How can a small helical protein grip a surface where oily side chains, charged groups and exposed backbone lie side by side? This site on a phosphoesterase from Bacillota poses that problem: burying nonpolar groups is generally favorable, but polar groups stripped of water need new partners. Every structure and outcome described here is computed, and none has been measured.

The target sequence is: MKAAVLSDTHDLLREEALSRIRECDAVIHAGDFCARTIMEQIIENKKADAPFYAVRGNNDGMWANELPKYLQFSLGGVRIFAVHDRKDIPVSLGSSQIVIYGHSHKYSAEEKEGRLWLNPGSCGKQRFSLPLTLAVLHMEDGRCWADRIEIQPVKAASANSIVDRSGKRRG

The starting minibinder, 80 residues long, is: QKSSSFRKELAYTQMLFDNLKNVDWDEFDDENRKMFRKLFRKIRRLLKKIKNGEPPRKAFRQLRKKLRYLARRLRRGRRQ

Backbone model:
């Protein structure tokens, strides 16, 4: 099972992100859609039966009042905690094996104290010369790892985008 | 028969409900869990009415009000 994990789209959903949304078995968005149209694009492009987990970010306006601040759920036999801002993570994460967050726009995948801590970065408008990224989260037999997907903003939408499979375990 | 705007609103509202169903409600006390189960039943009934051709505006307003209440309770954190 694999999930497309995005955050901080800020009014833009690029074709490479849409391609991963179409092919994955689930979608997780860690907040800061900034426009309802981003959520609508995800709903329209995901697999019809793929679950879509979404939390509210600090820049999501009144339109997002029905999004929760955090989610805790099971996907692919793995327990996941999702929140937009890492500062809002509680002291106890219980049985959560993966912690997904956003806000900083910086990709990070770290194993700490038996948990995978994943920030997919930002995949929308380029900001502060940070790379544009999302993650593909793999969950298999209770194990999990993330592939970092980098989007090249200066290229036309191209089939040449390549996932480096050697990076699966770098966290 | 239904407009593009209506279909988009229905799909969006369905996603909001499905998203909130995926919260781990076992972290809440029995009183809150009973209240959430009641609310889920009411929301499910409203969704059925909307799909069956009930007046969409009123039913959508009622549904969104209940979804906002549920999301607000989640933001305030767990009791216990």
């Amino acid at each position: 099972m694999k999930a497309a994990v995005l955050s901080d789209t800020h009014d833009l959903l690029r074709e490479e992100a849409l391609s991963r949304i179409r092919e994955c078995d689930a979608v997780i968005h860690a907040g800061d859609f900034c426009a309802r149209t981003i959520m609508e694009q995800i709903i329209e492009n995901k697999k019809a039966d793929a679950p879509f987990y979404a939390v509210r970010g600090n820049n999501d306006g009144m339109w997002a009042n029905e999004l929760p601040k955090y989610l805790q759920f099971s996907l692919g036999g793995v327990r996941i905690f999702a929140v937009h801002d890492r500062k809002d993570i509680p002291v106890s994460l219980g049985s959560s094996q993966i912690v997904i967050y956003g806000h900083s726009h910086k990709y990070s995948a770290e194993e700490k104290e038996g948990r995978l801590w994943l920030n997919p970065g930002s995949c929308g408008k380029q900001r502060f010369s940070l790379p544009l990224t999302l993650a593909v989260l793999h969950m298999e037999d209770g194990r999990c790892w993330a592939d970092r997907i980098e989007i090249q903003p200066v290229k036309a939408a191209s089939a040449n985008s390549i996932v480096d499979r050697s990076g699966k375990r770098r966290g | 028969q239904k407009s593009s705007s209506f279909r988009k609103e229905l799909a969006y509202t369905q996603m909001l409900f499905d998203n909130l169903k995926n919260v781990d409600w076992d972290e809440f006390d029995d009183e809150n869990r009973k209240m959430f189960r009641k609310l889920f039943r009411k929301i499910r009934r409203l969704l059925k009415k909307i799909k069956n051709g009930e007046p969409p505006r009123k039913a959508f307003r009622q549904l969104r009000k209940k979804l906002r209440y549920l999301a607000r309770r989640l933001r305030r954190g767990r009791r216990q």

The binder's first helix runs past target Arg36, Met39, Phe52 and Ala54, and the following loop meets the strand at target Gln72. Its third helix lies along the target loop containing Glu66 and Pro68. Each candidate is made from the best design so far, the parent, and replaces it only by doing better.

What happens with N22D/L74A? The pair is predicted to diminish binding. Asp22 in the binder's first helix adds a hydrogen bond to target Tyr53, but shortening Leu74 in the third helix removes its contact with target Pro68. Binder Leu20 also leaves that proline. Lost nonpolar contact may outweigh the new bond, though neither mutation is tested alone.

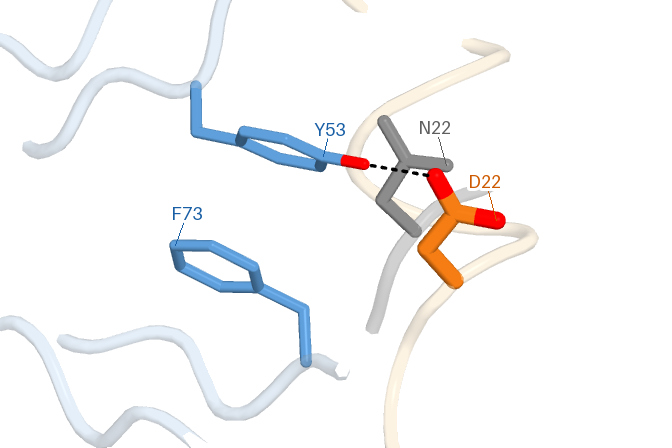
N22D beside target Tyr53 and Phe73, with the old side chain gray, the new one orange and target residues blue. Only one of the repeated predictions is pictured each time, with dashes for its possible hydrogen bonds; some don't hold up in repeat predictions, and the text doesn't count them.

How does Y12F/N22R fare? The modelled interface is about as good as the parent's. In the first helix, Phe12 still rests against target Arg36 and Met39, and touches Trp63 where tyrosine hydrogen-bonds to its backbone. Binder Arg22 reaches target Pro51 as well as Tyr53. The tyrosine hydroxyl seems dispensable, at least in this pairing.

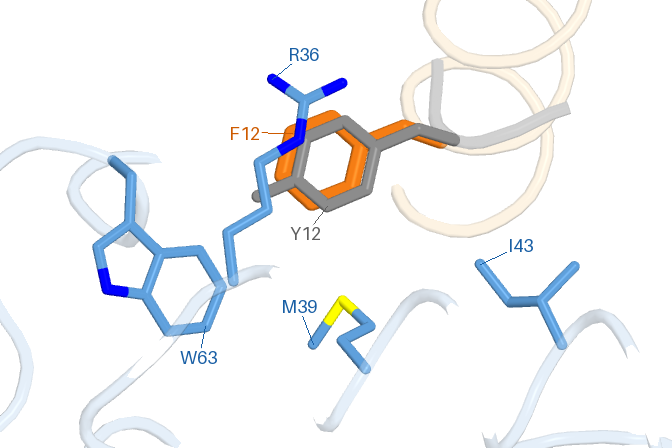
Y12F among target Arg36, Met39, Ile43 and Trp63.

What does N19M/E27D do? It is predicted to boost binding greatly, and this candidate becomes the parent. In the first helix, Asn19 hydrogen-bonds to the backbone of target Ala54. Methionine gives up that bond and nestles among target Tyr53, Ala54, Pro68 and Leu71, a largely nonpolar patch suited to a flexible, oily chain. Binder loop residue 27 only grazes target Gln72 in either form, so Met19 is the likelier contributor, although the mutations are not separated.

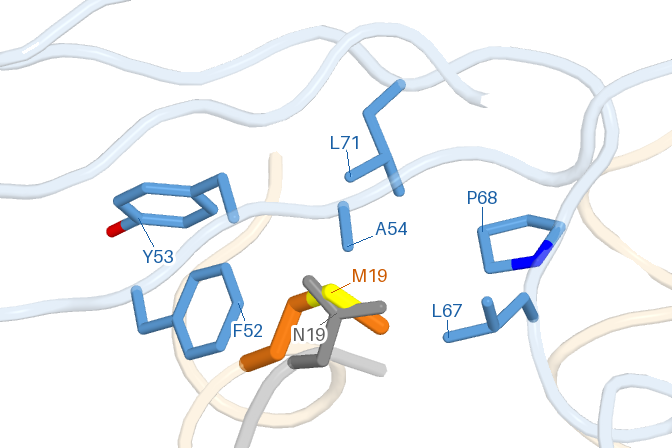
N19M with target Phe52, Tyr53, Ala54, Leu67, Pro68 and Leu71.

What follows from E9A/L20M, both in the first helix? The modelled interface deteriorates. Alanine cannot keep the salt bridge from binder Glu9 to target Arg36, and Met20 only skims target Pro68, against which leucine sits. Binder Lys8 also loses its salt bridge to target Glu40. Either the electrostatic losses or the looser fit could be responsible.

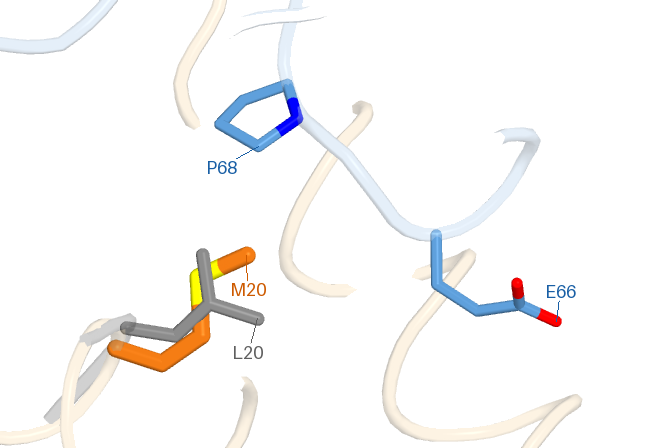
L20M near target Glu66 and Pro68.

And N22H/R68K? This candidate is predicted to destabilize the complex severely. Binder His22 leans on target Tyr53, but in the third helix Lys68 lacks arginine's salt bridge to target Glu66 and its contact with Asn65. Binder Val23 and Ala71 lose nonpolar contacts too. Keeping a charge need not keep an interaction, though the blame here cannot be divided.

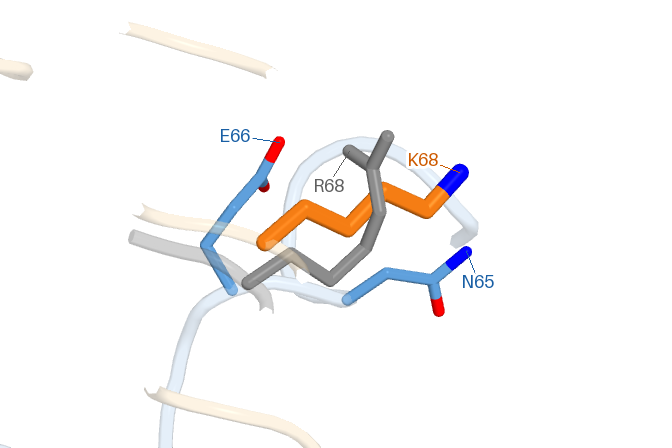
R68K beside target Asn65 and Glu66.

What is the effect of R75M? Predicted binding is essentially unchanged, so the parent stays. Arg75 in the third helix touches target Lys69, whereas methionine spreads across Pro68, Lys69 and Tyr70, and its backbone hydrogen-bonds to Tyr70. Binder Val23 and Ala71 meanwhile lose contact with target Tyr53 and Pro68, respectively, which may cancel the gain.

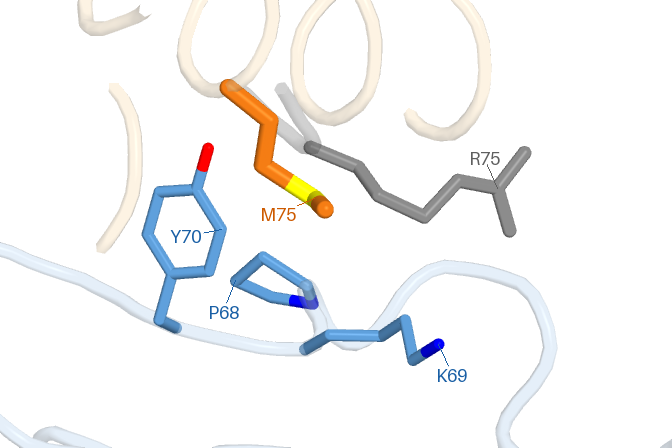
R75M alongside target Pro68, Lys69 and Tyr70.

How does the first helix take L16F? The mutation is predicted to diminish binding. Leucine lies against target Glu66, and the larger ring also reaches Met39 and Leu67. However, binder Lys8 loses its salt bridge to target Glu40, and binder Val23 leaves target Tyr53. The extra bulk may shift how the helix sits.

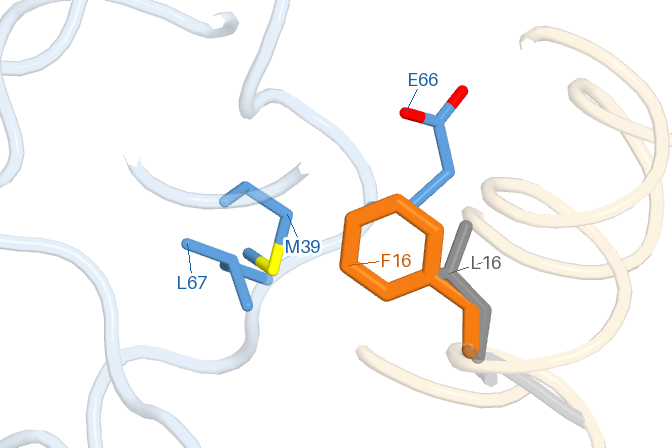
L16F with target Met39, Glu66 and Leu67.

What about R64V in the third helix? The modelled interface deteriorates sharply. Binder Arg64 forms a salt bridge with target Glu66, despite lying near the similarly charged target Arg36. Valine hardly reaches Glu66. The lost bridge is one possible cause; another is that valine, branched close to the backbone, suits helices poorly.

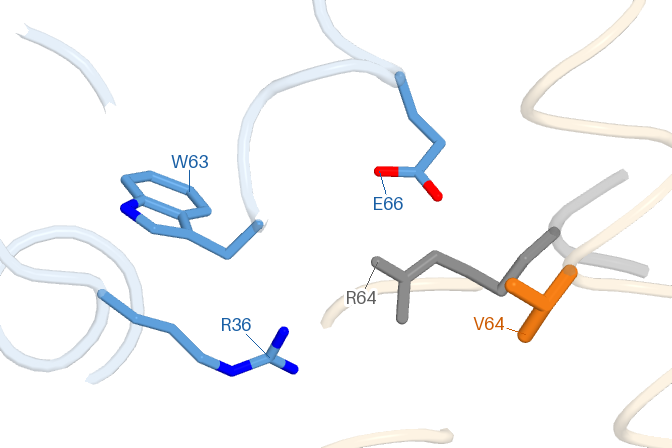
R64V near target Arg36, Trp63 and Glu66.

How does R64Y compare with the parent? Predicted binding holds about level, and arginine is retained. Tyrosine makes no lasting contact with the target, so the bridge to Glu66 can evidently be spared. Contacts at this position therefore do not explain valine's result, and an effect on the helix is the more consistent inference.

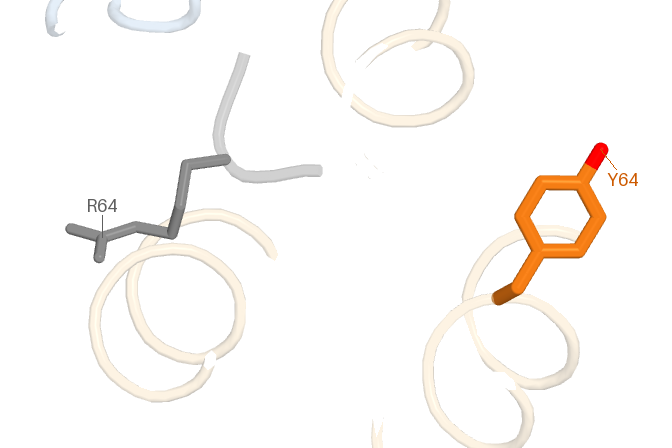
R64Y with the old binder laid onto the new pose, and no target residue near enough to draw.

What comes of K8N/Y12L? These first-helix mutations are predicted to diminish binding greatly. Asn8 still touches target Glu40 but cannot form lysine's salt bridge. Leu12 stays against target Arg36 and Met39 while losing both the contact and the hydrogen bond with Trp63. Since phenylalanine reaches Trp63 and is tolerated in an earlier candidate, an aromatic ring may matter, although the lost charge could also contribute.

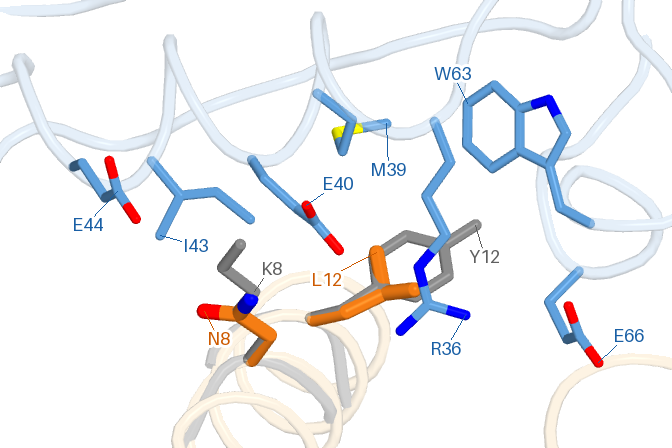
Y12L and K8N with target residues including Arg36, Met39, Glu40 and Trp63.

Where does R75N lead? It is predicted to stabilize the complex, and Asn75 joins Met19 and Asp27 in the parent. Where arginine simply touches target Lys69, asparagine hydrogen-bonds to the backbone of Lys69 and Tyr70. It also rests against Tyr70 and bonds to it through its own backbone. Methionine offers those last interactions without a net gain, which suggests that the short amide's pairing with target backbone makes the difference.

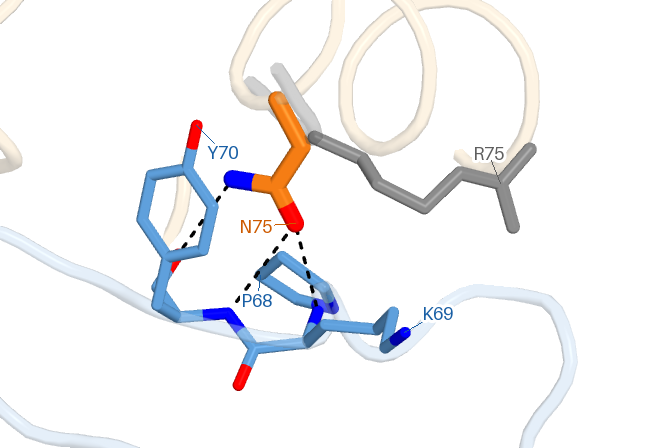
R75N beside target Pro68, Lys69 and Tyr70.

What happens with A71M/R78N? The modelled interface deteriorates markedly. In the third helix, Ala71 fits against target Pro68, and methionine extends to Glu66 as well. In the binder's final loop, Asn78 gives up arginine's contact with target Tyr70 and its hydrogen bond to Gln72. Crowding at one position and insufficient reach at the other are both plausible.

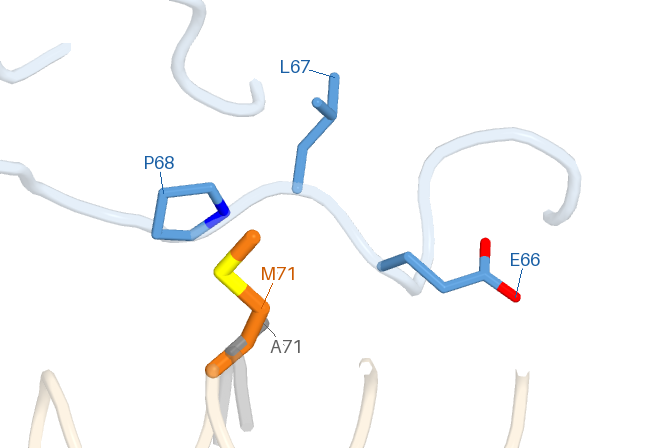
A71M with target Glu66, Leu67 and Pro68.

How does D24H/N75Y turn out? The complex is predicted to be about as stable as before, and neither mutation is kept. Binder loop residue His24 preserves the backbone-to-backbone hydrogen bond with target Gln72, while adding contact with Phe73 and a hydrogen bond to Ser74. Binder Tyr75 lies against target Lys69 and Tyr70 without asparagine's hydrogen bonds. A gain at one position may offset a loss at the other.

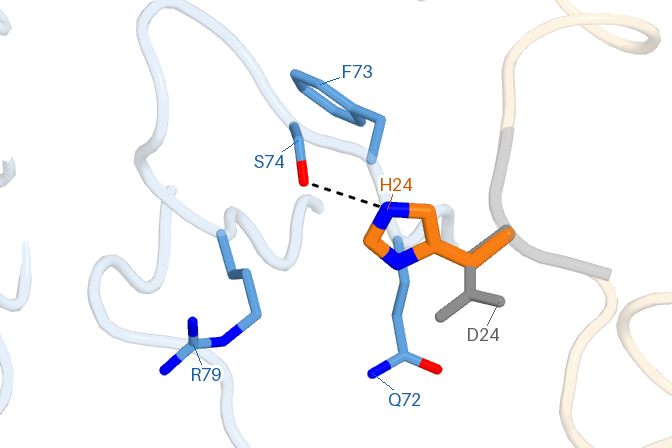
D24H near target Gln72, Phe73, Ser74 and Arg79.

What does L16I/A71M bring? It is predicted to destabilize the complex greatly. Both new side chains keep their old partners and add target Leu67, yet binder Asn75 loses its bond to the backbone of target Tyr70, and binder Val23 leaves target Tyr53. Both candidates carrying Met71 fare badly, hinting that space there is tight, but isoleucine's branching could also disturb the first helix.

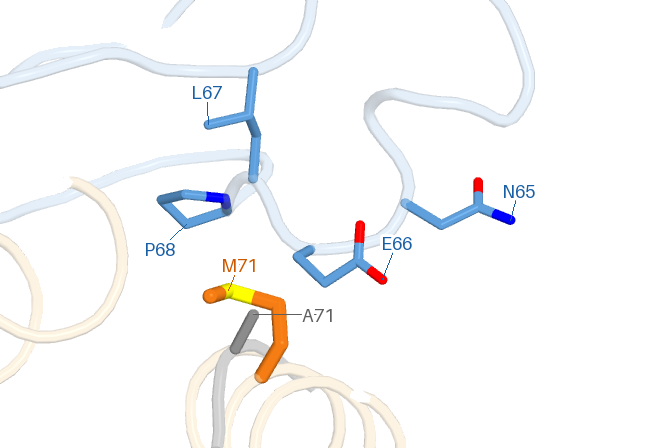
A71M among target Asn65, Glu66, Leu67 and Pro68.

And E9D/N75Q? The pair is predicted to diminish binding. Binder Asp9 keeps the salt bridge to target Arg36, and binder Gln75 keeps the hydrogen bonds to target Lys69 and Tyr70 while also touching Pro68. These direct contacts do not explain the decline. Altered side-chain lengths may shift the binder, whose Val23 and Leu74 lose touch with target Tyr53 and Pro68, respectively.

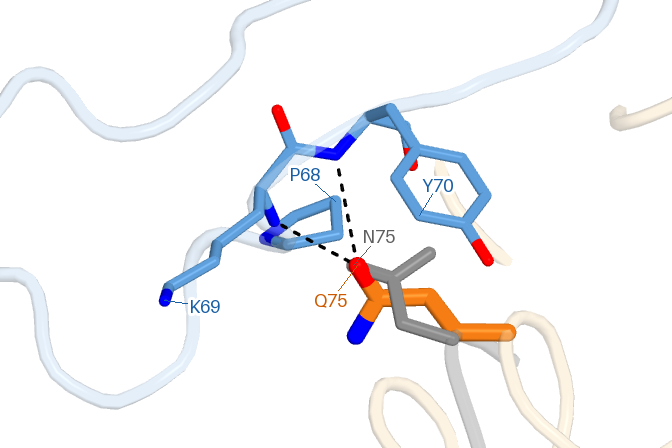
N75Q alongside target Pro68, Lys69 and Tyr70.

Which design is best overall? It carries N19M/E27D/R75N, and its interface is confidently modelled and predicted to be far better than the starting one.

Its sequence is: QKSSSFRKELAYTQMLFDMLKNVDWDDFDDENRKMFRKLFRKIRRLLKKIKNGEPPRKAFRQLRKKLRYLARRLNRGRRQ

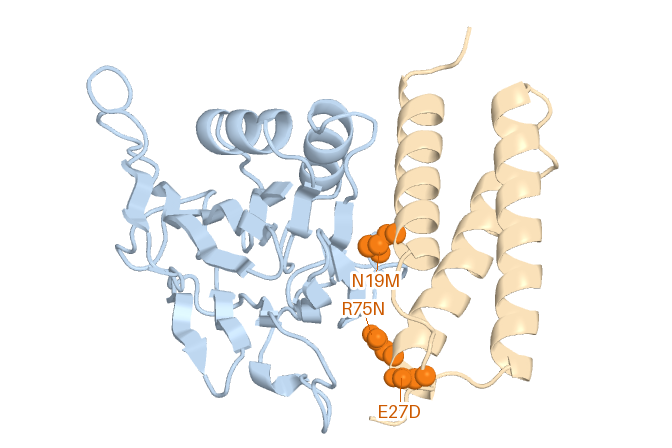
The whole final complex, with the target pale blue, the binder pale orange and side chains that differ from the start as orange spheres.

What does this target want from a binder? The predictions favor a flexible nonpolar side chain at binder position 19, set among target Tyr53, Ala54, Pro68 and Leu71 and flanked by binder Met15 and Val23. They also favor a short amide at position 75, facing the backbone of target Lys69 and Tyr70. Supporting these are an aromatic ring at 12 beside target Trp63, glutamate at 9 opposite target Arg36, and binder Ala71 and Leu74 around target Pro68. Binder Arg68 pairs with target Glu66, while binder Arg78 and the backbone at 24 hold target Gln72.

The predictions disfavor phenylalanine at binder position 16 and valine at 64. With less certainty, because the mutations come in pairs, they also argue against methionine at 71, leucine at 12, lysine at 68 and shorter side chains at 9, 74 or 78. A larger side chain that gains contacts locally often loses others across the modelled interface, so each mutation is best judged by the fit of the whole binder.